Nanobody designs against a NifB-domain protein

The target was a NifB-domain protein from Eubacteriales, possibly one domain of a longer chain, and the binder was a 126-residue nanobody.

Target sequence: MKYNVAVASSDGKLVNRHFGRAEKFYIYEIADKTFSFIEERDTKAICNGGSHEESDFNSTIELLKDCQIVIVSQIGYAAEKYIGERGLVALEIPGFIDEVLEKLSKRVNLIFKGVK

Starting nanobody: QVQLVESGGGLVQAGDSLRLSCAASGRYVPILTMAWFRQAPGKEREFVAAIDFLFRSTYYADSVRGRFTISKDNAKNTVNLRMNSLKSEDTAIYYCAAARVFREGGPSREENYGYWGQGTQVTVSS

The site comprised a strand of the target (Val89 to Glu92), a helix carrying Tyr77 and Glu80, another carrying Arg107 and Ile111, and adjoining loops. The nanobody began with CDR3 along the strand, and CDR1 and CDR2 against the second helix. Numbering is sequential along each chain, not by an antibody scheme, and residues belong to the binder unless attributed to the target. All structures and binding changes were computed, not measured in the lab.

Design 1. With glutamate 104 to proline in CDR3, predicted affinity was greatly lowered relative to the starting nanobody. Glu104 had made a backbone hydrogen bond with target Glu92, whereas proline, which has no amide hydrogen, only grazed it. Phe102 also lost its backbone bond to target Ala90, so the pairing with the strand had probably loosened in this setting.

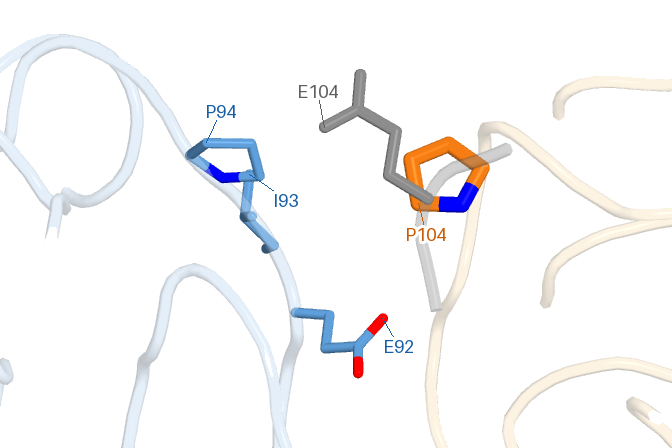
Glutamate 104 to proline beside target Glu92, Ile93 and Pro94, with the old side chain gray, the new one orange and target residues blue. Dashes in these pictures mark polar contacts in a single prediction; the text counts only contacts that most of the models share.

Design 2. The model suggested that proline 30 to valine, in CDR1, hindered recognition of the target. Pro30 had rested against target Val89, Ile111, Phe112 and Val115, and valine reached only Val89 and Val115. Phe102 again lost its bond to target Ala90. The rigid ring may have helped seat the binder on this hydrophobic patch.

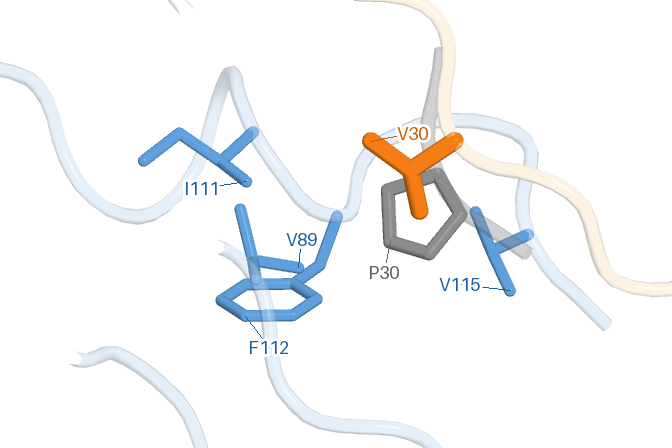
Proline 30 to valine, with target Val89, Ile111, Phe112 and Val115.

Design 3. Glycine 114 to asparagine was tried in CDR3, and binding rose, per the model. Glycine had made no lasting contact, while asparagine hydrogen-bonded to target Glu80. An amide donor suits a carboxylate, which plausibly explained the gain. Tyr28 also settled against target Lys116, and Arg56 replaced Leu54 against target Arg107. This became the running best.

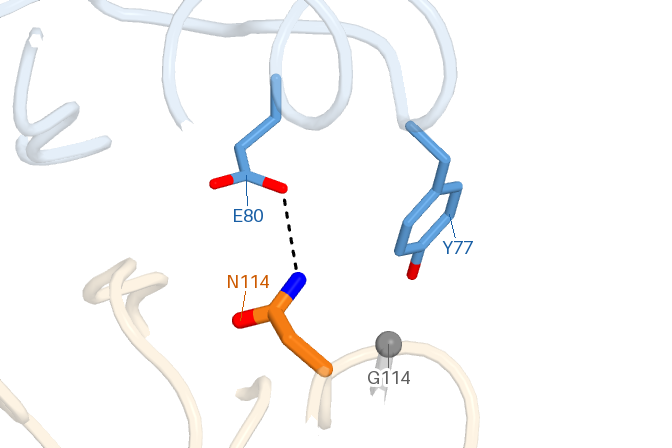
Glycine 114 to asparagine, with target Tyr77 and Glu80.

Design 4. Tyrosine 28 to asparagine, in CDR1, was predicted to be neutral for binding. The ring had lain against target Lys116, and the smaller asparagine only brushed target Val115. That contact at the end of the target chain apparently contributed little. The running best was unchanged.

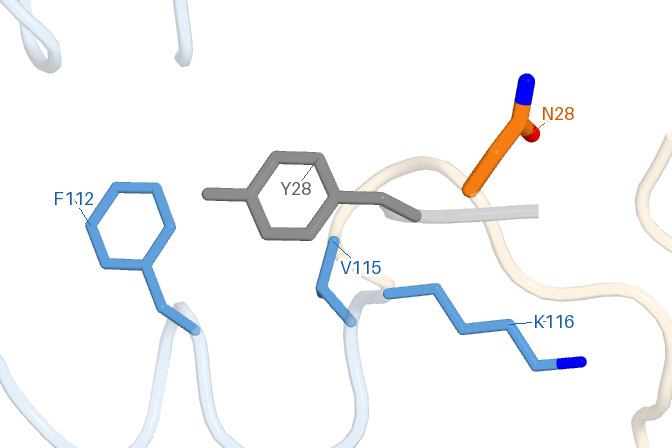
Tyrosine 28 to asparagine, with target Phe112, Val115 and Lys116.

Design 5. With tyrosine 28 to glutamate and proline 30 to phenylalanine, predicted affinity fell far below the running best. Glu28 found no stable partner, even with target Lys116 in the region. Phe30 kept target Val89 and Phe112 but lost Ile111 and Val115. A bulky ring may have fitted the patch poorly, though the two mutations were not separated.

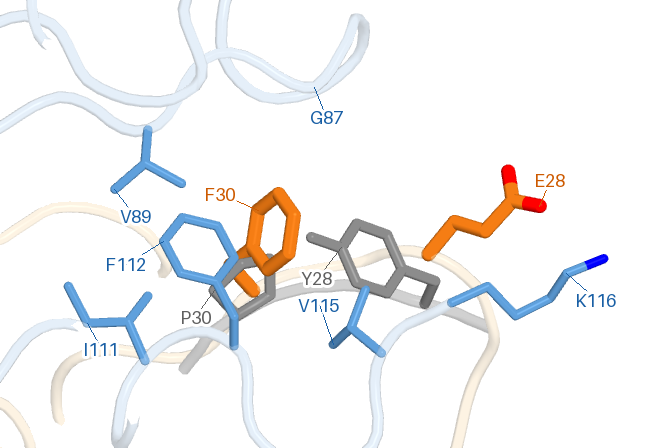
Tyrosine 28 to glutamate and proline 30 to phenylalanine, with target Val89, Ile111, Phe112, Val115 and Lys116.

Design 6. The model suggested that tyrosine 28 to threonine, proline 30 to valine and phenylalanine 102 to tyrosine together left recognition about the same. Thr28 only skimmed target Lys116, but this time Val30 kept all four of proline's contacts. Tyr102 preserved the backbone bonds to target Ala90 and Glu92 and added packing on target Leu91. Valine's cost therefore seemed to depend on its surroundings. None of these mutations was kept.

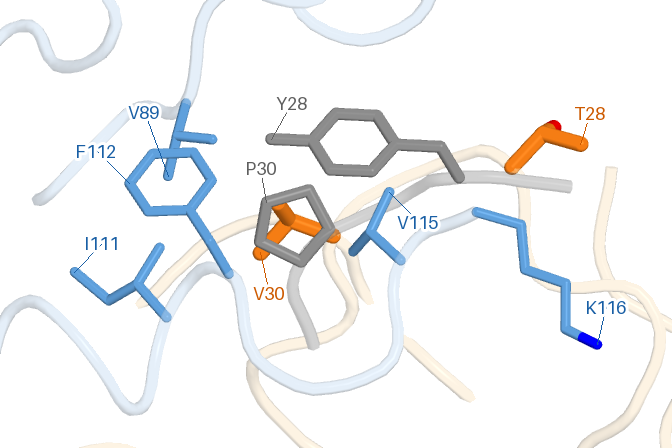
Tyrosine 28 to threonine and proline 30 to valine, with target Val89, Ile111, Phe112, Val115 and Lys116.

Design 7. Tyrosine 28 to glutamate, valine 29 to phenylalanine and arginine 103 to asparagine were tried together, and binding dropped steeply, per the model. The binder could not be placed reliably, so its new contacts were unknown. Arg103 had formed a salt bridge with target Glu92, bonded to the backbone of target Ile75 and leaned on target Tyr77. A short, neutral asparagine was unlikely to replace all that, but the CDR1 mutations may have shared the blame.

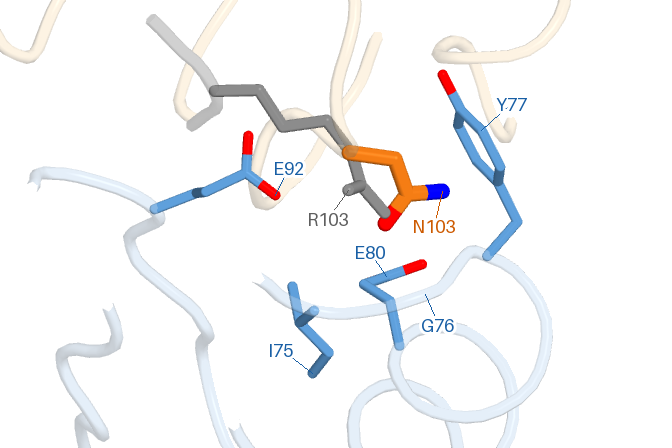
Arginine 103 to asparagine, laid onto the earlier design's pose, with target Ile75, Tyr77, Glu80 and Glu92.

Design 8. Threonine 33 to serine, arginine 56 to glycine and glutamate 104 to proline were together predicted to be favorable for binding. Position 33 made no steady contact before or after. Gly56 removed a positive charge from beside target Arg107, and Leu54 and Phe55 of CDR2 packed against that arginine instead. Pro104 again gave up the backbone bond to target Glu92, but unlike in design 1, Phe102 held on to target Ala90. Relief of repulsion was a plausible cause, although no design isolated it. All three mutations entered the running best.

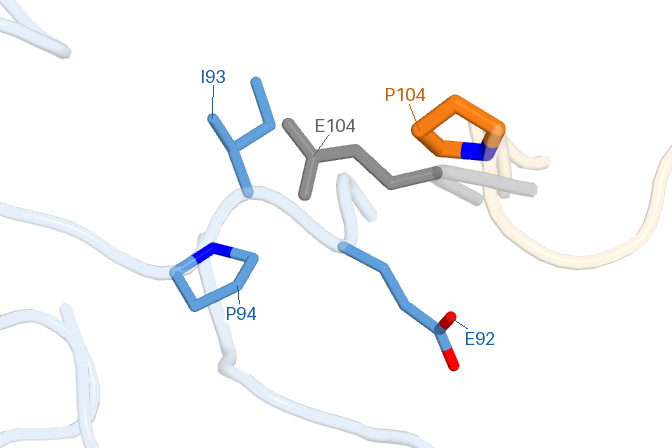
Glutamate 104 to proline, with target Glu92, Ile93 and Pro94.

Design 9. With proline 30 to alanine, arginine 100 to serine and phenylalanine 102 to tyrosine, predicted affinity was lowered sharply. Ala30 kept only target Val89 of proline's four partners. Ser100 lost arginine's salt bridge with target Glu80, its hydrogen bond to the backbone of target Lys81 and its packing on target Gly84. Tyr102 matched phenylalanine's contacts, making the two smaller side chains the likelier causes.

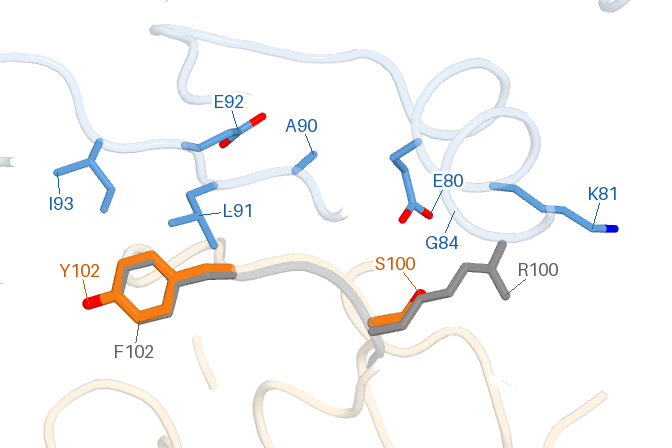
Arginine 100 to serine and phenylalanine 102 to tyrosine, with target Glu80, Lys81, Gly84, Ala90, Leu91, Glu92 and Ile93.

Design 10. The model suggested that arginine 109 to methionine, in CDR3, did not appreciably affect recognition. Arg109 had hydrogen-bonded to target Tyr77, which methionine scarcely reached. That bond seemed dispensable, perhaps because water could satisfy the same groups. The running best kept arginine.

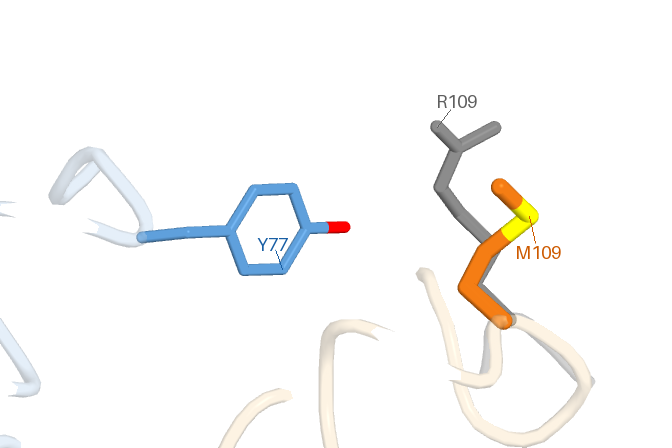
Arginine 109 to methionine, with target Tyr77.

Design 11. Arginine 103 to histidine was tried alone, and modelled binding dropped heavily. No trustworthy arrangement of the complex emerged. Histidine is shorter and mostly uncharged, so it probably could not span target Ile75, Tyr77 and Glu92 as arginine had. Here the loss could be assigned to position 103 itself.

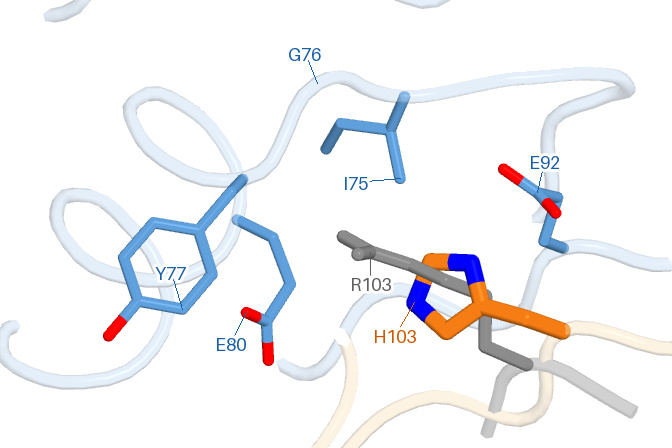
Arginine 103 to histidine, with target Ile75, Tyr77, Glu80 and Glu92.

Design 12. Proline 107 to glutamine with glutamate 111 to methionine, both in CDR3, was predicted to be favorable for binding. Position 107 had no steady target contact in either form. Met111 lay against target Tyr77, as glutamate had, and Leu32 gained contact with target Leu91. Methionine may have been a better partner for an aromatic ring, or the loop may have relaxed without proline; the contacts did not settle this. Both mutations joined the running best.

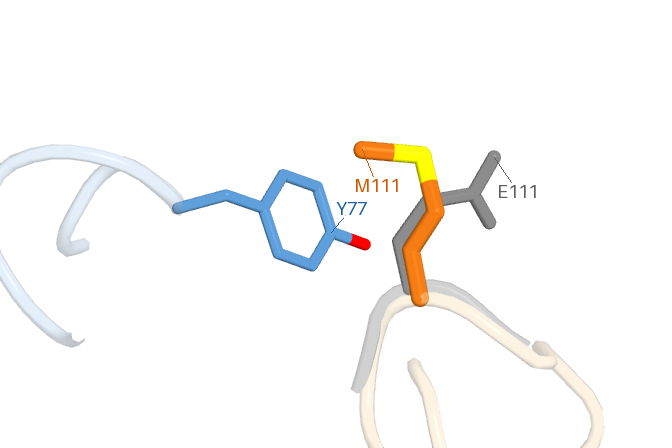
Glutamate 111 to methionine, with target Tyr77.

Design 13. With leucine 32 to proline and arginine 109 to asparagine, predicted affinity was lowered. Leu32 in CDR1 had covered target Val89, Leu91 and Ile111, while proline retained only Ile111. New hydrogen bonds, from Asn109 to target Tyr77 and between the backbones of Ile31 and target Ile111, did not compensate. Since position 109 had tolerated methionine, lost hydrophobic packing was the more likely cause.

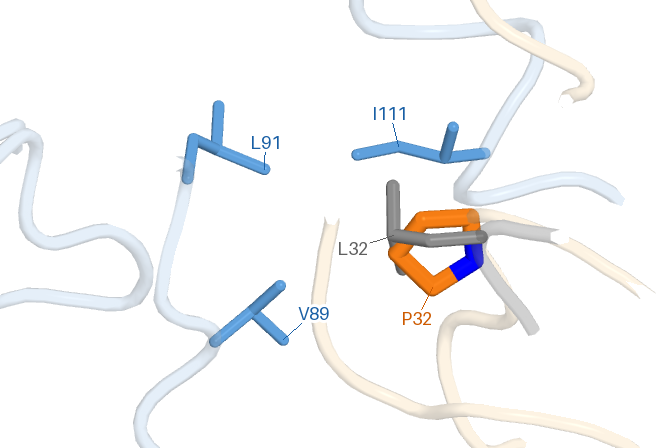
Leucine 32 to proline, with target Val89, Leu91 and Ile111.

Design 14. The model suggested that arginine 103 to lysine severely hindered recognition. Lysine kept both the salt bridge with target Glu92 and the bond to the backbone of target Ile75, and traded packing on target Tyr77 for Ile75. So modest a shift hardly explained the size of the loss. With the asparagine and histidine designs, it implied that this site needed arginine's reach and flat guanidinium group as well as its charge.

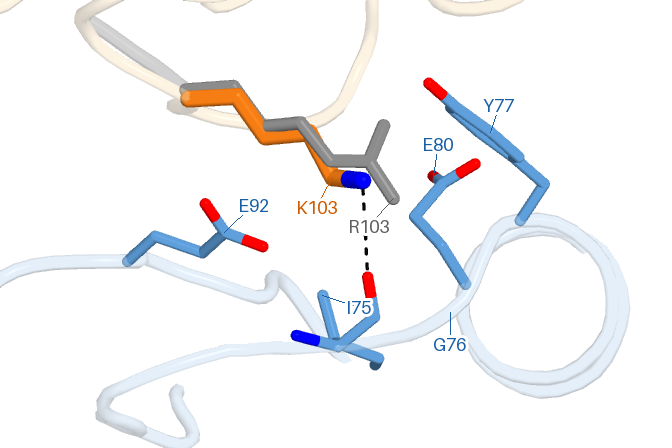
Arginine 103 to lysine, with target Ile75, Tyr77, Glu80 and Glu92.

Design 15. Leucine 32 to valine and arginine 100 to tyrosine were tried together, and binding dropped markedly, per the model. The shorter Val32 lost target Leu91. Tyr100 packed on target Glu80 and Gly84 and made new bonds to the target backbone, but gave up the salt bridge. Although Arg103 picked up a bridge to target Glu80, the new contacts apparently could not offset the losses from one or both mutations.

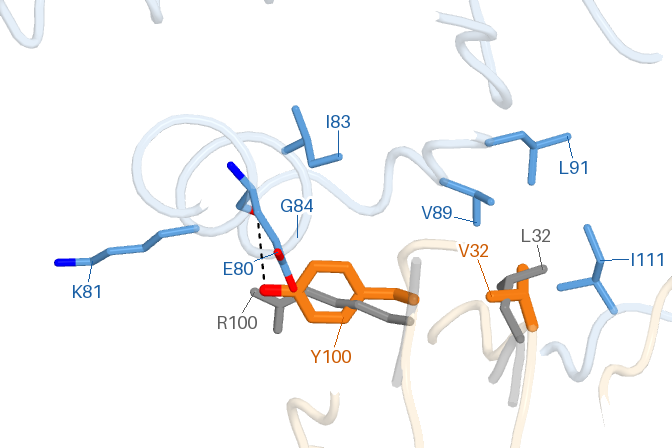
Leucine 32 to valine and arginine 100 to tyrosine, with target Glu80, Lys81, Gly84, Val89, Leu91 and Ile111.

Design 16. Arginine 27 to valine, leucine 32 to methionine and asparagine 114 to tyrosine were together predicted to be strongly unfavorable for binding. Position 27 remained marginal, and Met32 kept leucine's three partners. Tyr114 exchanged the hydrogen bond with target Glu80 for packing on target Tyr77, and Arg100 lost its bond to target Lys81. Disruption of this polar cluster was the likeliest explanation, consistent with design 3.

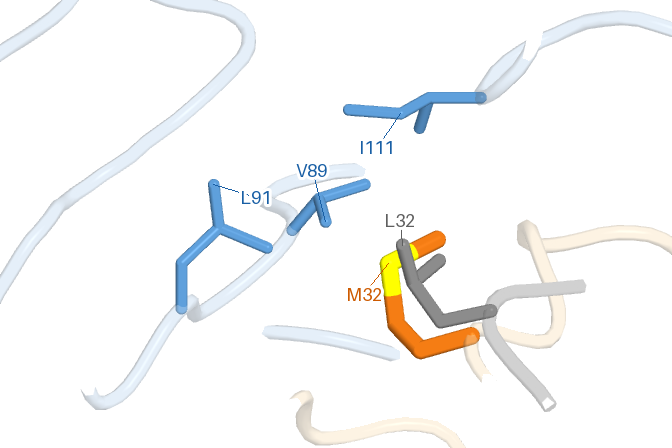
Leucine 32 to methionine, with target Val89, Leu91 and Ile111.

Design 17. With leucine 32 to tryptophan and arginine 100 to serine, predicted affinity was far lower than for the running best. The model found no dependable placement for the binder. Tryptophan may have crowded the space between target Val89, Leu91 and Ile111, and serine could not supply a salt bridge to target Glu80. Either could have been responsible.

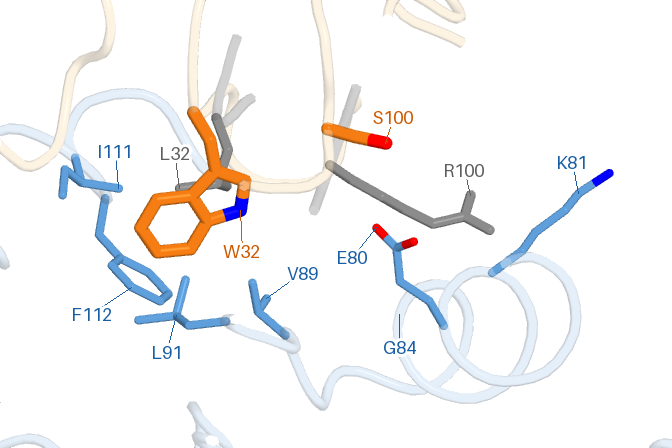
Leucine 32 to tryptophan and arginine 100 to serine, with target Glu80, Lys81, Gly84, Val89, Leu91 and Ile111.

Design 18. The model suggested that isoleucine 31 to valine with leucine 54 to aspartate greatly hindered recognition. Position 31 lost only a glancing contact with target Ile111. Asp54 stayed against target Ile111 but formed no salt bridge with target Arg107, on which leucine had packed. Phe55 lost that arginine too, and Leu32 lost target Leu91. A carboxylate probably suited this largely hydrophobic surface poorly, though it was not tested alone.

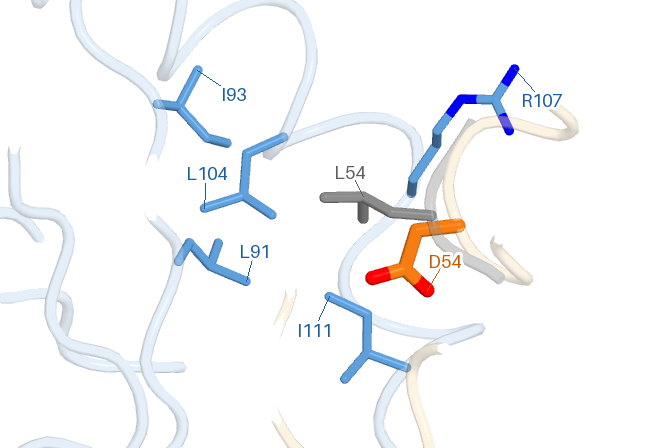
Leucine 54 to aspartate, with target Leu91, Ile93, Leu104, Arg107 and Ile111.

The best overall was design 12, which carried Ser33, Gly56, Pro104, Gln107, Met111 and Asn114. Its interface was modelled with confidence, and it was predicted to bind far better than the starting nanobody.

Final nanobody: QVQLVESGGGLVQAGDSLRLSCAASGRYVPILSMAWFRQAPGKEREFVAAIDFLFGSTYYADSVRGRFTISKDNAKNTVNLRMNSLKSEDTAIYYCAAARVFRPGGQSREMNYNYWGQGTQVTVSS

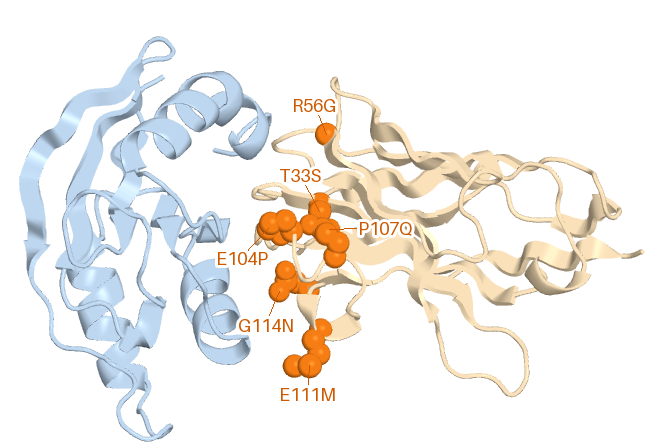
The final complex, with the target pale blue, the binder pale orange and side chains that differ from the start as orange spheres.

Overall, the predictions favored a CDR3 paired with the target's strand through backbone bonds from position 102, where phenylalanine and tyrosine made similar contacts. Arg103 was the clearest requirement, bridging target Ile75, Tyr77 and Glu92, and even lysine could not stand in. Target Glu80 was best served by a positive charge from Arg100 and an amide from Asn114. The hydrophobic surface around target Val89, Leu91 and Ile111 favored compact or medium nonpolar side chains, namely Pro30, Leu32 and Leu54, although evidence for the leucines came only from combined mutations.

The predictions argued against replacing Arg100 or Arg103, making positions 30 and 32 much smaller or bulkier, and putting an acid at 54. More tentatively, they favored removing the positive charge beside target Arg107 and placing methionine against target Tyr77. Positions 28 and 109 tolerated some change, while proline at 104 was costly alone and accepted only alongside other mutations.